Researcher: A phenylalanine with acidic neighbours marks this site on the target, a DUF4920 domain-containing protein from Flavobacteriaceae.

The target sequence is: MRKIFTTAVLALALVACKQETATKTVAETESNEVELTKMKLYGEDFKNQAMLTSFELGDIYSNLKAGDTINVSFKSSVEEVCQEKGCWMQVDVGAVDPVMIKFKDYAFFVPKDIKDKSVMVHGVAYVSETPVEEQQHYAKDAGKSQEEIDAIKTPKRSFSFLASGVKVAQ

The starting minibinder is: SEEAEEEAERYAYQLMRYFEPLHERAQDPGASEEEIQQDVRELQEAYAELAPRMPPELARLMRRKMERYIRRAMQ

The predicted pose of the binder on its target:
Amino acid sequence: MRKIFTTAVLALALVACKQETATKTVAETESNEVELTKMKLYGEDFKNQAMLTSFELGDIYSNLKAGDTINVSFKSSVEEVCQEKGCWMQVDVGAVDPVMIKFKDYAFFVPKDIKDKSVMVHGVAYVSETPVEEQQHYAKDAGKSQEEIDAIKTPKRSFSFLASGVKVAQ
Amino acid sequence: SEEAEEEAERYAYQLMRYFEPLHERAQDPGASEEEIQQDVRELQEAYAELAPRMPPELARLMRRKMERYIRRAMQ
Repeated sequence: MRKIFTTAVLALALVACKQETATKTVAETESNEVELTKMKLYGEDFKNQAMLTSFELGDIYSNLKAGDTINVSFKSSVEEVCQEKGCWMQVDVGAVDPVMIKFKDYAFFVPKDIKDKSVMVHGVAYVSETPVEEQQHYAKDAGKSQEEIDAIKTPKRSFSFLASGVKVAQ
Repeated sequence: SEEAEEEAERYAYQLMRYFEPLHERAQDPGASEEEIQQDVRELQEAYAELAPRMPPELARLMRRKMERYIRRAMQ
């Protein structure tokens, strides 16, 4: 009887410890779920887990070699959006330059009025070189002056991202 | 030139270090308004010191970024 009772007590103690750990996990999950319900999905759905901060993604970009890719999810805020049809956006990555985000297969667009809104993004991060003509096209699409457009003279190493899904804060 | 671009990047990189504390504190539900305002002041002071050492176009870009960070932190 004492051996069986001791074993049962140890089992209950282990369950109690797991419940305490599960309580912490549930609290974290509930916090994430509340944050998620304030966001609208565009494109393919994705998990809110393992979200990089903007500064964490910026550090990844600083070390990323041309030709390499990494699949990530991150959260940040929108700096610019294509005013034609929302087929691209620029998002903060805690760096001097934002990331240029394009959408996989043009399967979805984002609203044109999401500047400064919080976003979560899932997809592929990579580094590219942006030619002068392409930079000037983006500047024109962003409503820059002709003087600003004409000042673009050299190719630029650019942070790029191909998004399969985007969640935008309401 | 390459040397001038590297120098300008160093000043902008130094300034970015003042953006991160403001960003992190603005996302902390336990942060006080006073703490956030202190981070804002420190960023603004760093901008005033470092911006004159940057090319004018870069200084304008960093000013716009600073204004966005402050706006998000004050929401």

Modeller: All structures and outcomes here are computed predictions, untested by experiment.

Researcher: What does E20R do in the binder's first helix?

Modeller: Glu20 rests against target Phe55. The substitution is predicted to boost binding greatly. Arg20 keeps that contact and adds a salt bridge to target Asp59, so a positive charge probably suits this spot. This mutant becomes the running best.

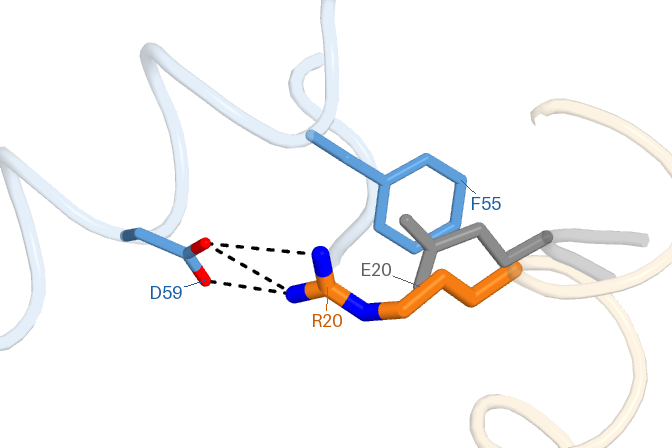
E20R beside target Phe55 and Asp59, with the old side chain gray, the new one orange and target residues blue. Dashes in these pictures mark polar contacts in a single prediction; a bond that most other predictions lack is treated as absent in the text.

Researcher: And K65V, in the third helix?

Modeller: Lys65 forms salt bridges with target Glu79 and Asp92 and hydrogen-bonds to the backbone of Ala95. Valine is predicted to diminish binding sharply. The binder has no reliable placement, plausibly because a short, nonpolar side chain can make none of those bonds.

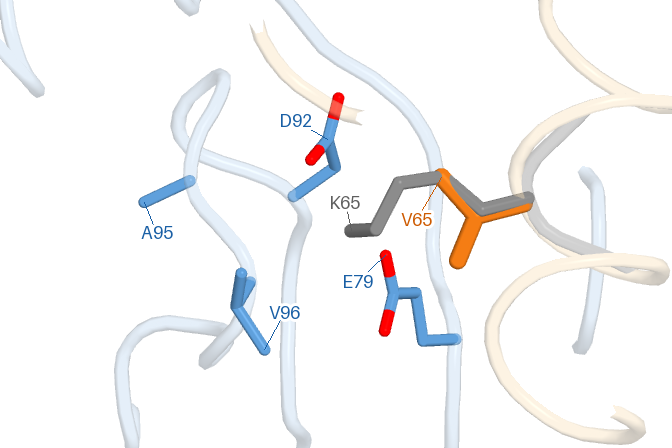
K65V laid onto the earlier pose, with target Glu79, Asp92, Ala95 and Val96.

Researcher: What about Y69T, a turn further along?

Modeller: Tyr69 lies against target Phe55 and Asp92, hydrogen-bonding to the latter. Predicted binding is greatly diminished, and no dependable pose emerges. Threonine has a hydroxyl too, but probably lacks the ring's reach and packing surface.

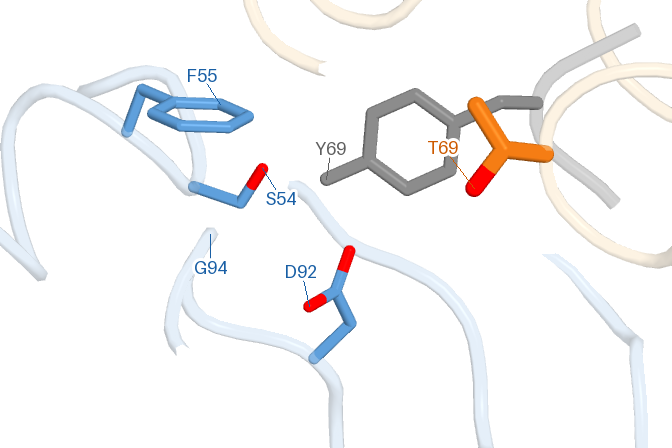
Y69T with target Ser54, Phe55, Asp92 and Gly94.

Researcher: How does R20A compare?

Modeller: Arg20 touches target Phe55 and pairs with Asp59. Alanine is predicted to diminish binding by a wide margin. It still meets Phe55, but the salt bridge goes, as does one between binder Arg60 and target Glu148. Touching the ring alone seems insufficient.

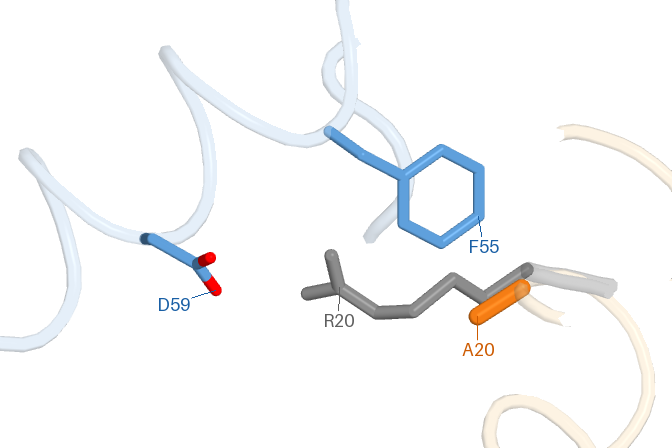
R20A with target Phe55 and Asp59.

Researcher: What happens with K65H?

Modeller: Lys65 links the target's Glu79, Asp92 and Ala95 backbone. Histidine is predicted to diminish binding severely, leaving the pose uncertain. Being shorter and mostly neutral, it likely serves the acidic pair poorly.

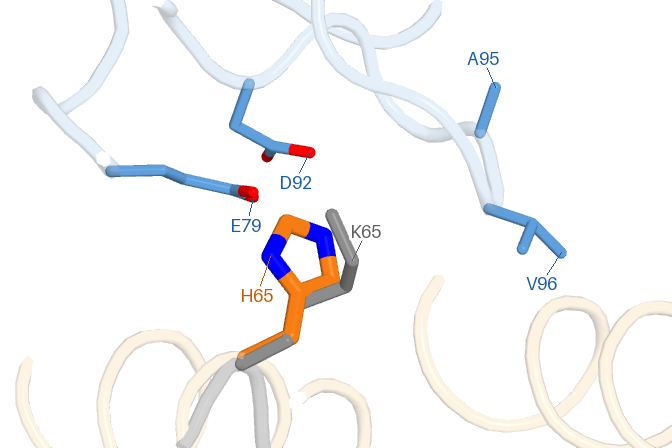
K65H laid onto the earlier pose, with target Glu79, Asp92, Ala95 and Val96.

Researcher: And R68N, also in helix three?

Modeller: Arg68 forms salt bridges with target Glu79 and Asp116. Predicted binding stays about level. Asn68 touches target Ser77 and hydrogen-bonds to Asp116, while binder Tyr69 gains a hydrogen bond to target Ser54. These may offset the lost bridges. The running best keeps arginine.

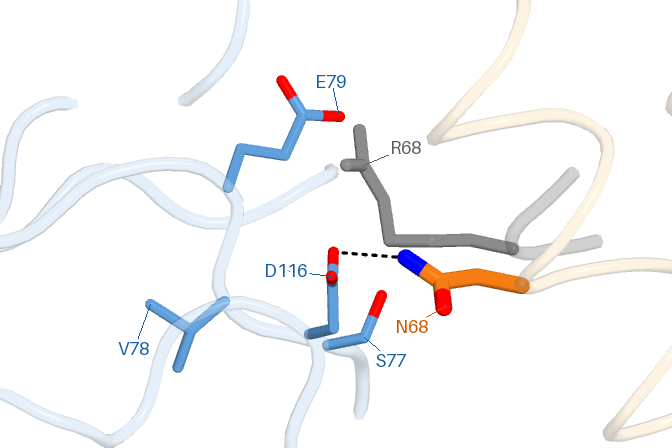
R68N with target Ser77, Val78, Glu79 and Asp116.

Researcher: How does Y69V fare?

Modeller: Tyr69 offers its ring to target Phe55 and its hydroxyl to Asp92. Valine is predicted to diminish binding greatly, with no trustworthy pose. Polar or not, a small branched residue seems unable to replace the tyrosine.

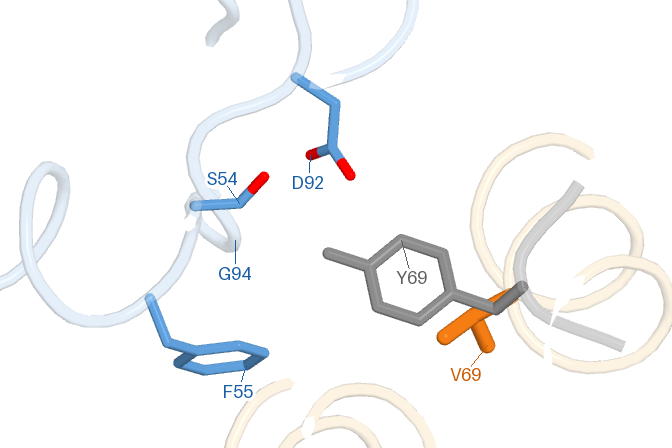
Y69V with target Ser54, Phe55, Asp92 and Gly94.

Researcher: What of R72Q, near the binder's C-terminus?

Modeller: Arg72 hydrogen-bonds to target Ser118. Glutamine is predicted to boost binding. It bonds to target Ser77 instead, and a shorter, neutral side chain may fit these serines better, though contacts also shift elsewhere. R72Q is carried forward with E20R.

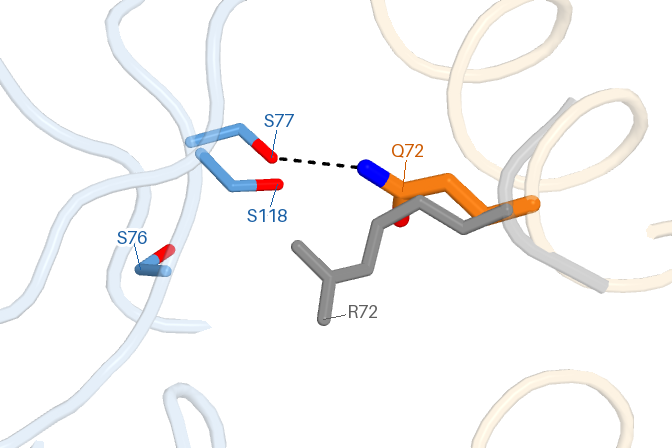
R72Q with target Ser76, Ser77 and Ser118.

Researcher: And E57V, earlier in that helix?

Modeller: Glu57 sits near target Glu147 and touches Glu148. Binding is predicted to be essentially unchanged. Val57 makes no lasting contact, and any repulsion it removes apparently costs little. Glu57 stays.

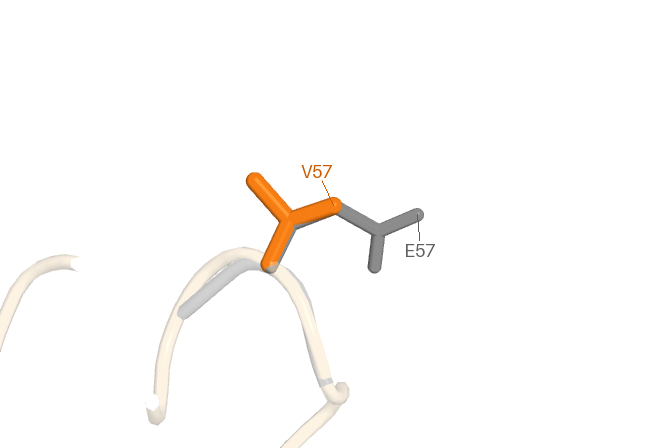
E57V, with the old binder laid onto the new pose and no target residue close enough to draw.

Researcher: What comes of R68E?

Modeller: Arg68 leans on target Ser77 and bridges to Glu79 and Asp116. Reversing its charge is predicted to diminish binding heavily. The pose is unresolved, probably because glutamate repels both acids.

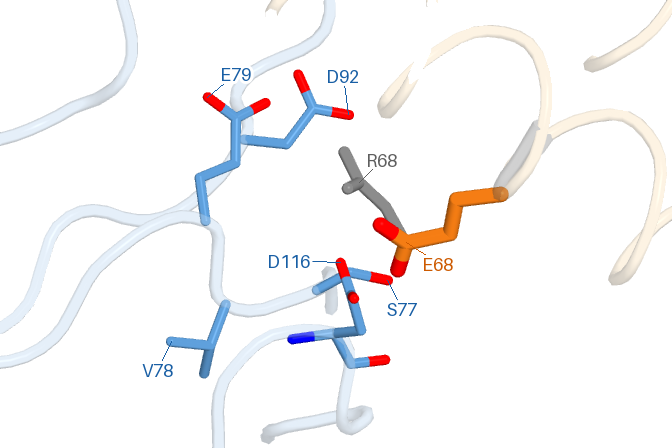
R68E laid onto the earlier pose, with target Ser77, Glu79 and Asp116.

Researcher: What does E57R give?

Modeller: Glu57 lies beside target Glu147 and Glu148. Predicted binding holds steady. Arg57 finds no stable partner, so the position looks peripheral, and the substitution is not kept.

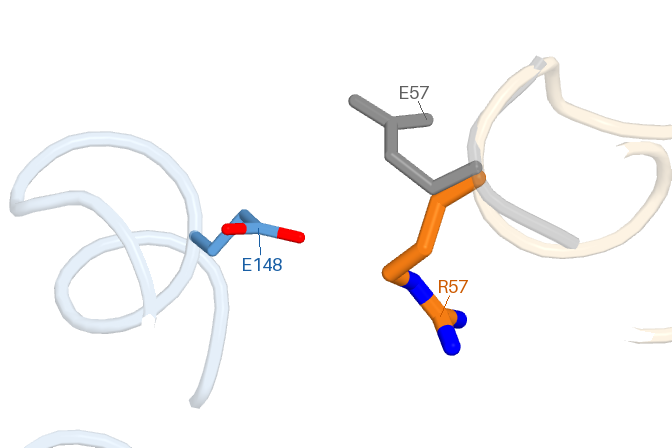
E57R near target Glu148, with the old binder laid onto the new pose.

Researcher: How about R71H?

Modeller: Arg71, in helix three, only grazes target Asp116. No real change in binding is predicted. His71 has no persistent contact, but there is probably little to lose. The running best stands.

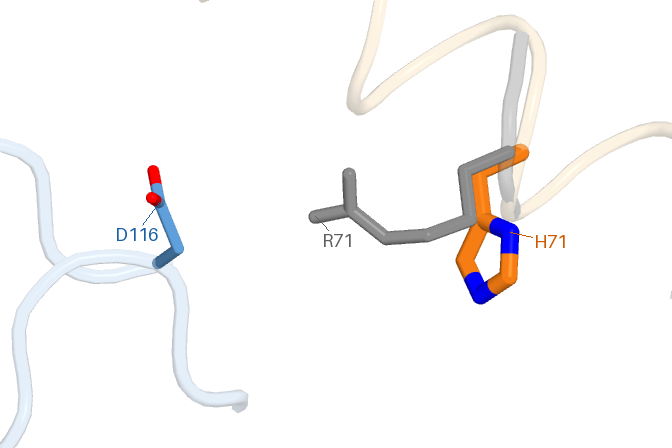
R71H with target Asp116.

Researcher: What does M16V do in helix one?

Modeller: Met16 spreads across target Phe55, Gly94, Ala95 and Val96. This substitution is predicted to diminish binding. Val16 retains only Ala95 and Val96, apparently being too short to reach Phe55.

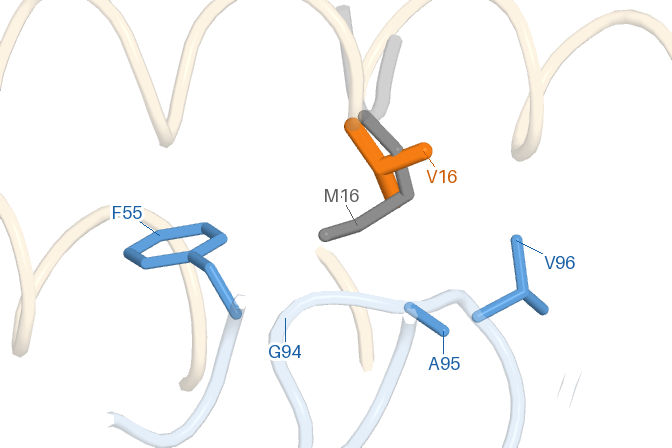
M16V with target Phe55, Gly94, Ala95 and Val96.

Researcher: And E24R, further along that helix?

Modeller: Glu24 has no regular contact with the target. Arginine is predicted to diminish binding steeply. It makes no lasting contact either, so the contacts do not explain this result.

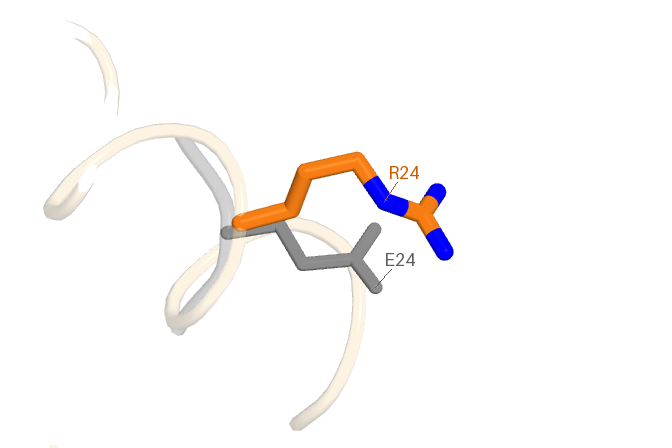
E24R, with no target residue close enough to draw.

Researcher: What is predicted for R68A?

Modeller: Arg68 meets target Ser77 and pairs with Glu79 and Asp116. With alanine, predicted binding is diminished. Ala68 loses hold of the target and, unlike asparagine, offers no side-chain hydrogen bond, which may explain the difference.

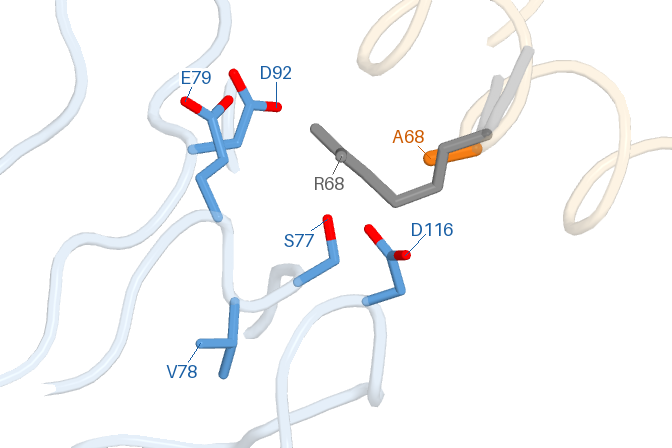
R68A with target Ser77, Glu79 and Asp116.

Researcher: And K65I?

Modeller: Lys65 engages target Glu79, Asp92 and Ala95. Isoleucine is predicted to diminish binding drastically, and no convincing pose forms. As with valine and histidine, losing a long, charged side chain is the likely cause.

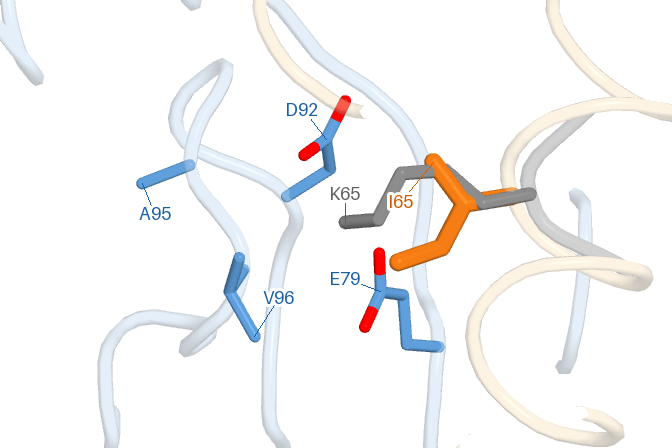
K65I laid onto the earlier pose, with target Glu79, Asp92, Ala95 and Val96.

Researcher: What about F19V, in helix one?

Modeller: Phe19 just brushes target Phe55. Valine is predicted to boost binding. Val19 settles against that ring, binder His23 reaches target Thr53 and binder Lys65 presses on target Asp92, while binder Met16 leaves target Val96. The smaller residue may let the helix seat more closely. This mutant becomes the running best.

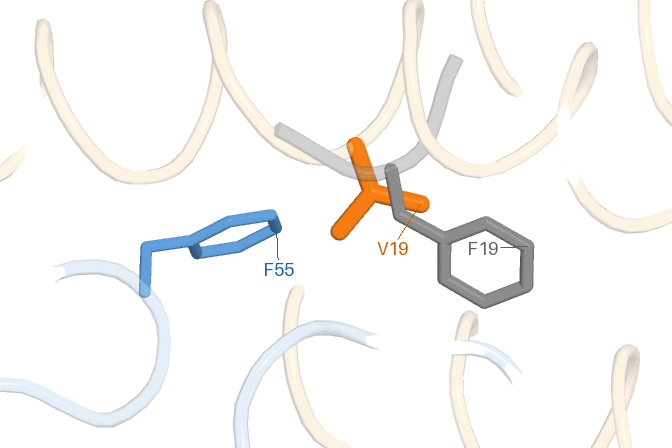
F19V with target Phe55.

Researcher: Which design is best overall?

Modeller: E20R/R72Q/F19V, which is predicted to boost binding greatly over the start, with a confidently modelled interface.

Its sequence is: SEEAEEEAERYAYQLMRYVRPLHERAQDPGASEEEIQQDVRELQEAYAELAPRMPPELARLMRRKMERYIRQAMQ

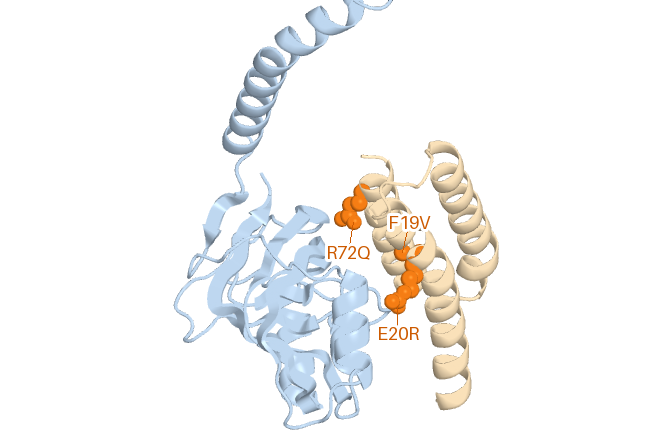
The final complex, target pale blue and binder pale orange, with the substituted side chains as orange spheres.

Researcher: What does this target want from a binder?

Modeller: The predictions favor surrounding target Phe55 with the binder's long hydrophobic Met16, a compact Val19 and an aromatic Tyr69 that also bonds to target Asp92. They favor long, positive binder side chains facing the target's acids: Arg20 for Asp59, Lys65 for Glu79 and Asp92, and Arg68 for Glu79 and Asp116, though asparagine is tolerated at 68. Glutamine suits binder position 72, while 57 and 71 seem permissive. The predictions disfavor small residues at 16, 20 or 69, losing the lysine at 65, glutamate or alanine at 68 and, for unclear reasons, arginine at 24.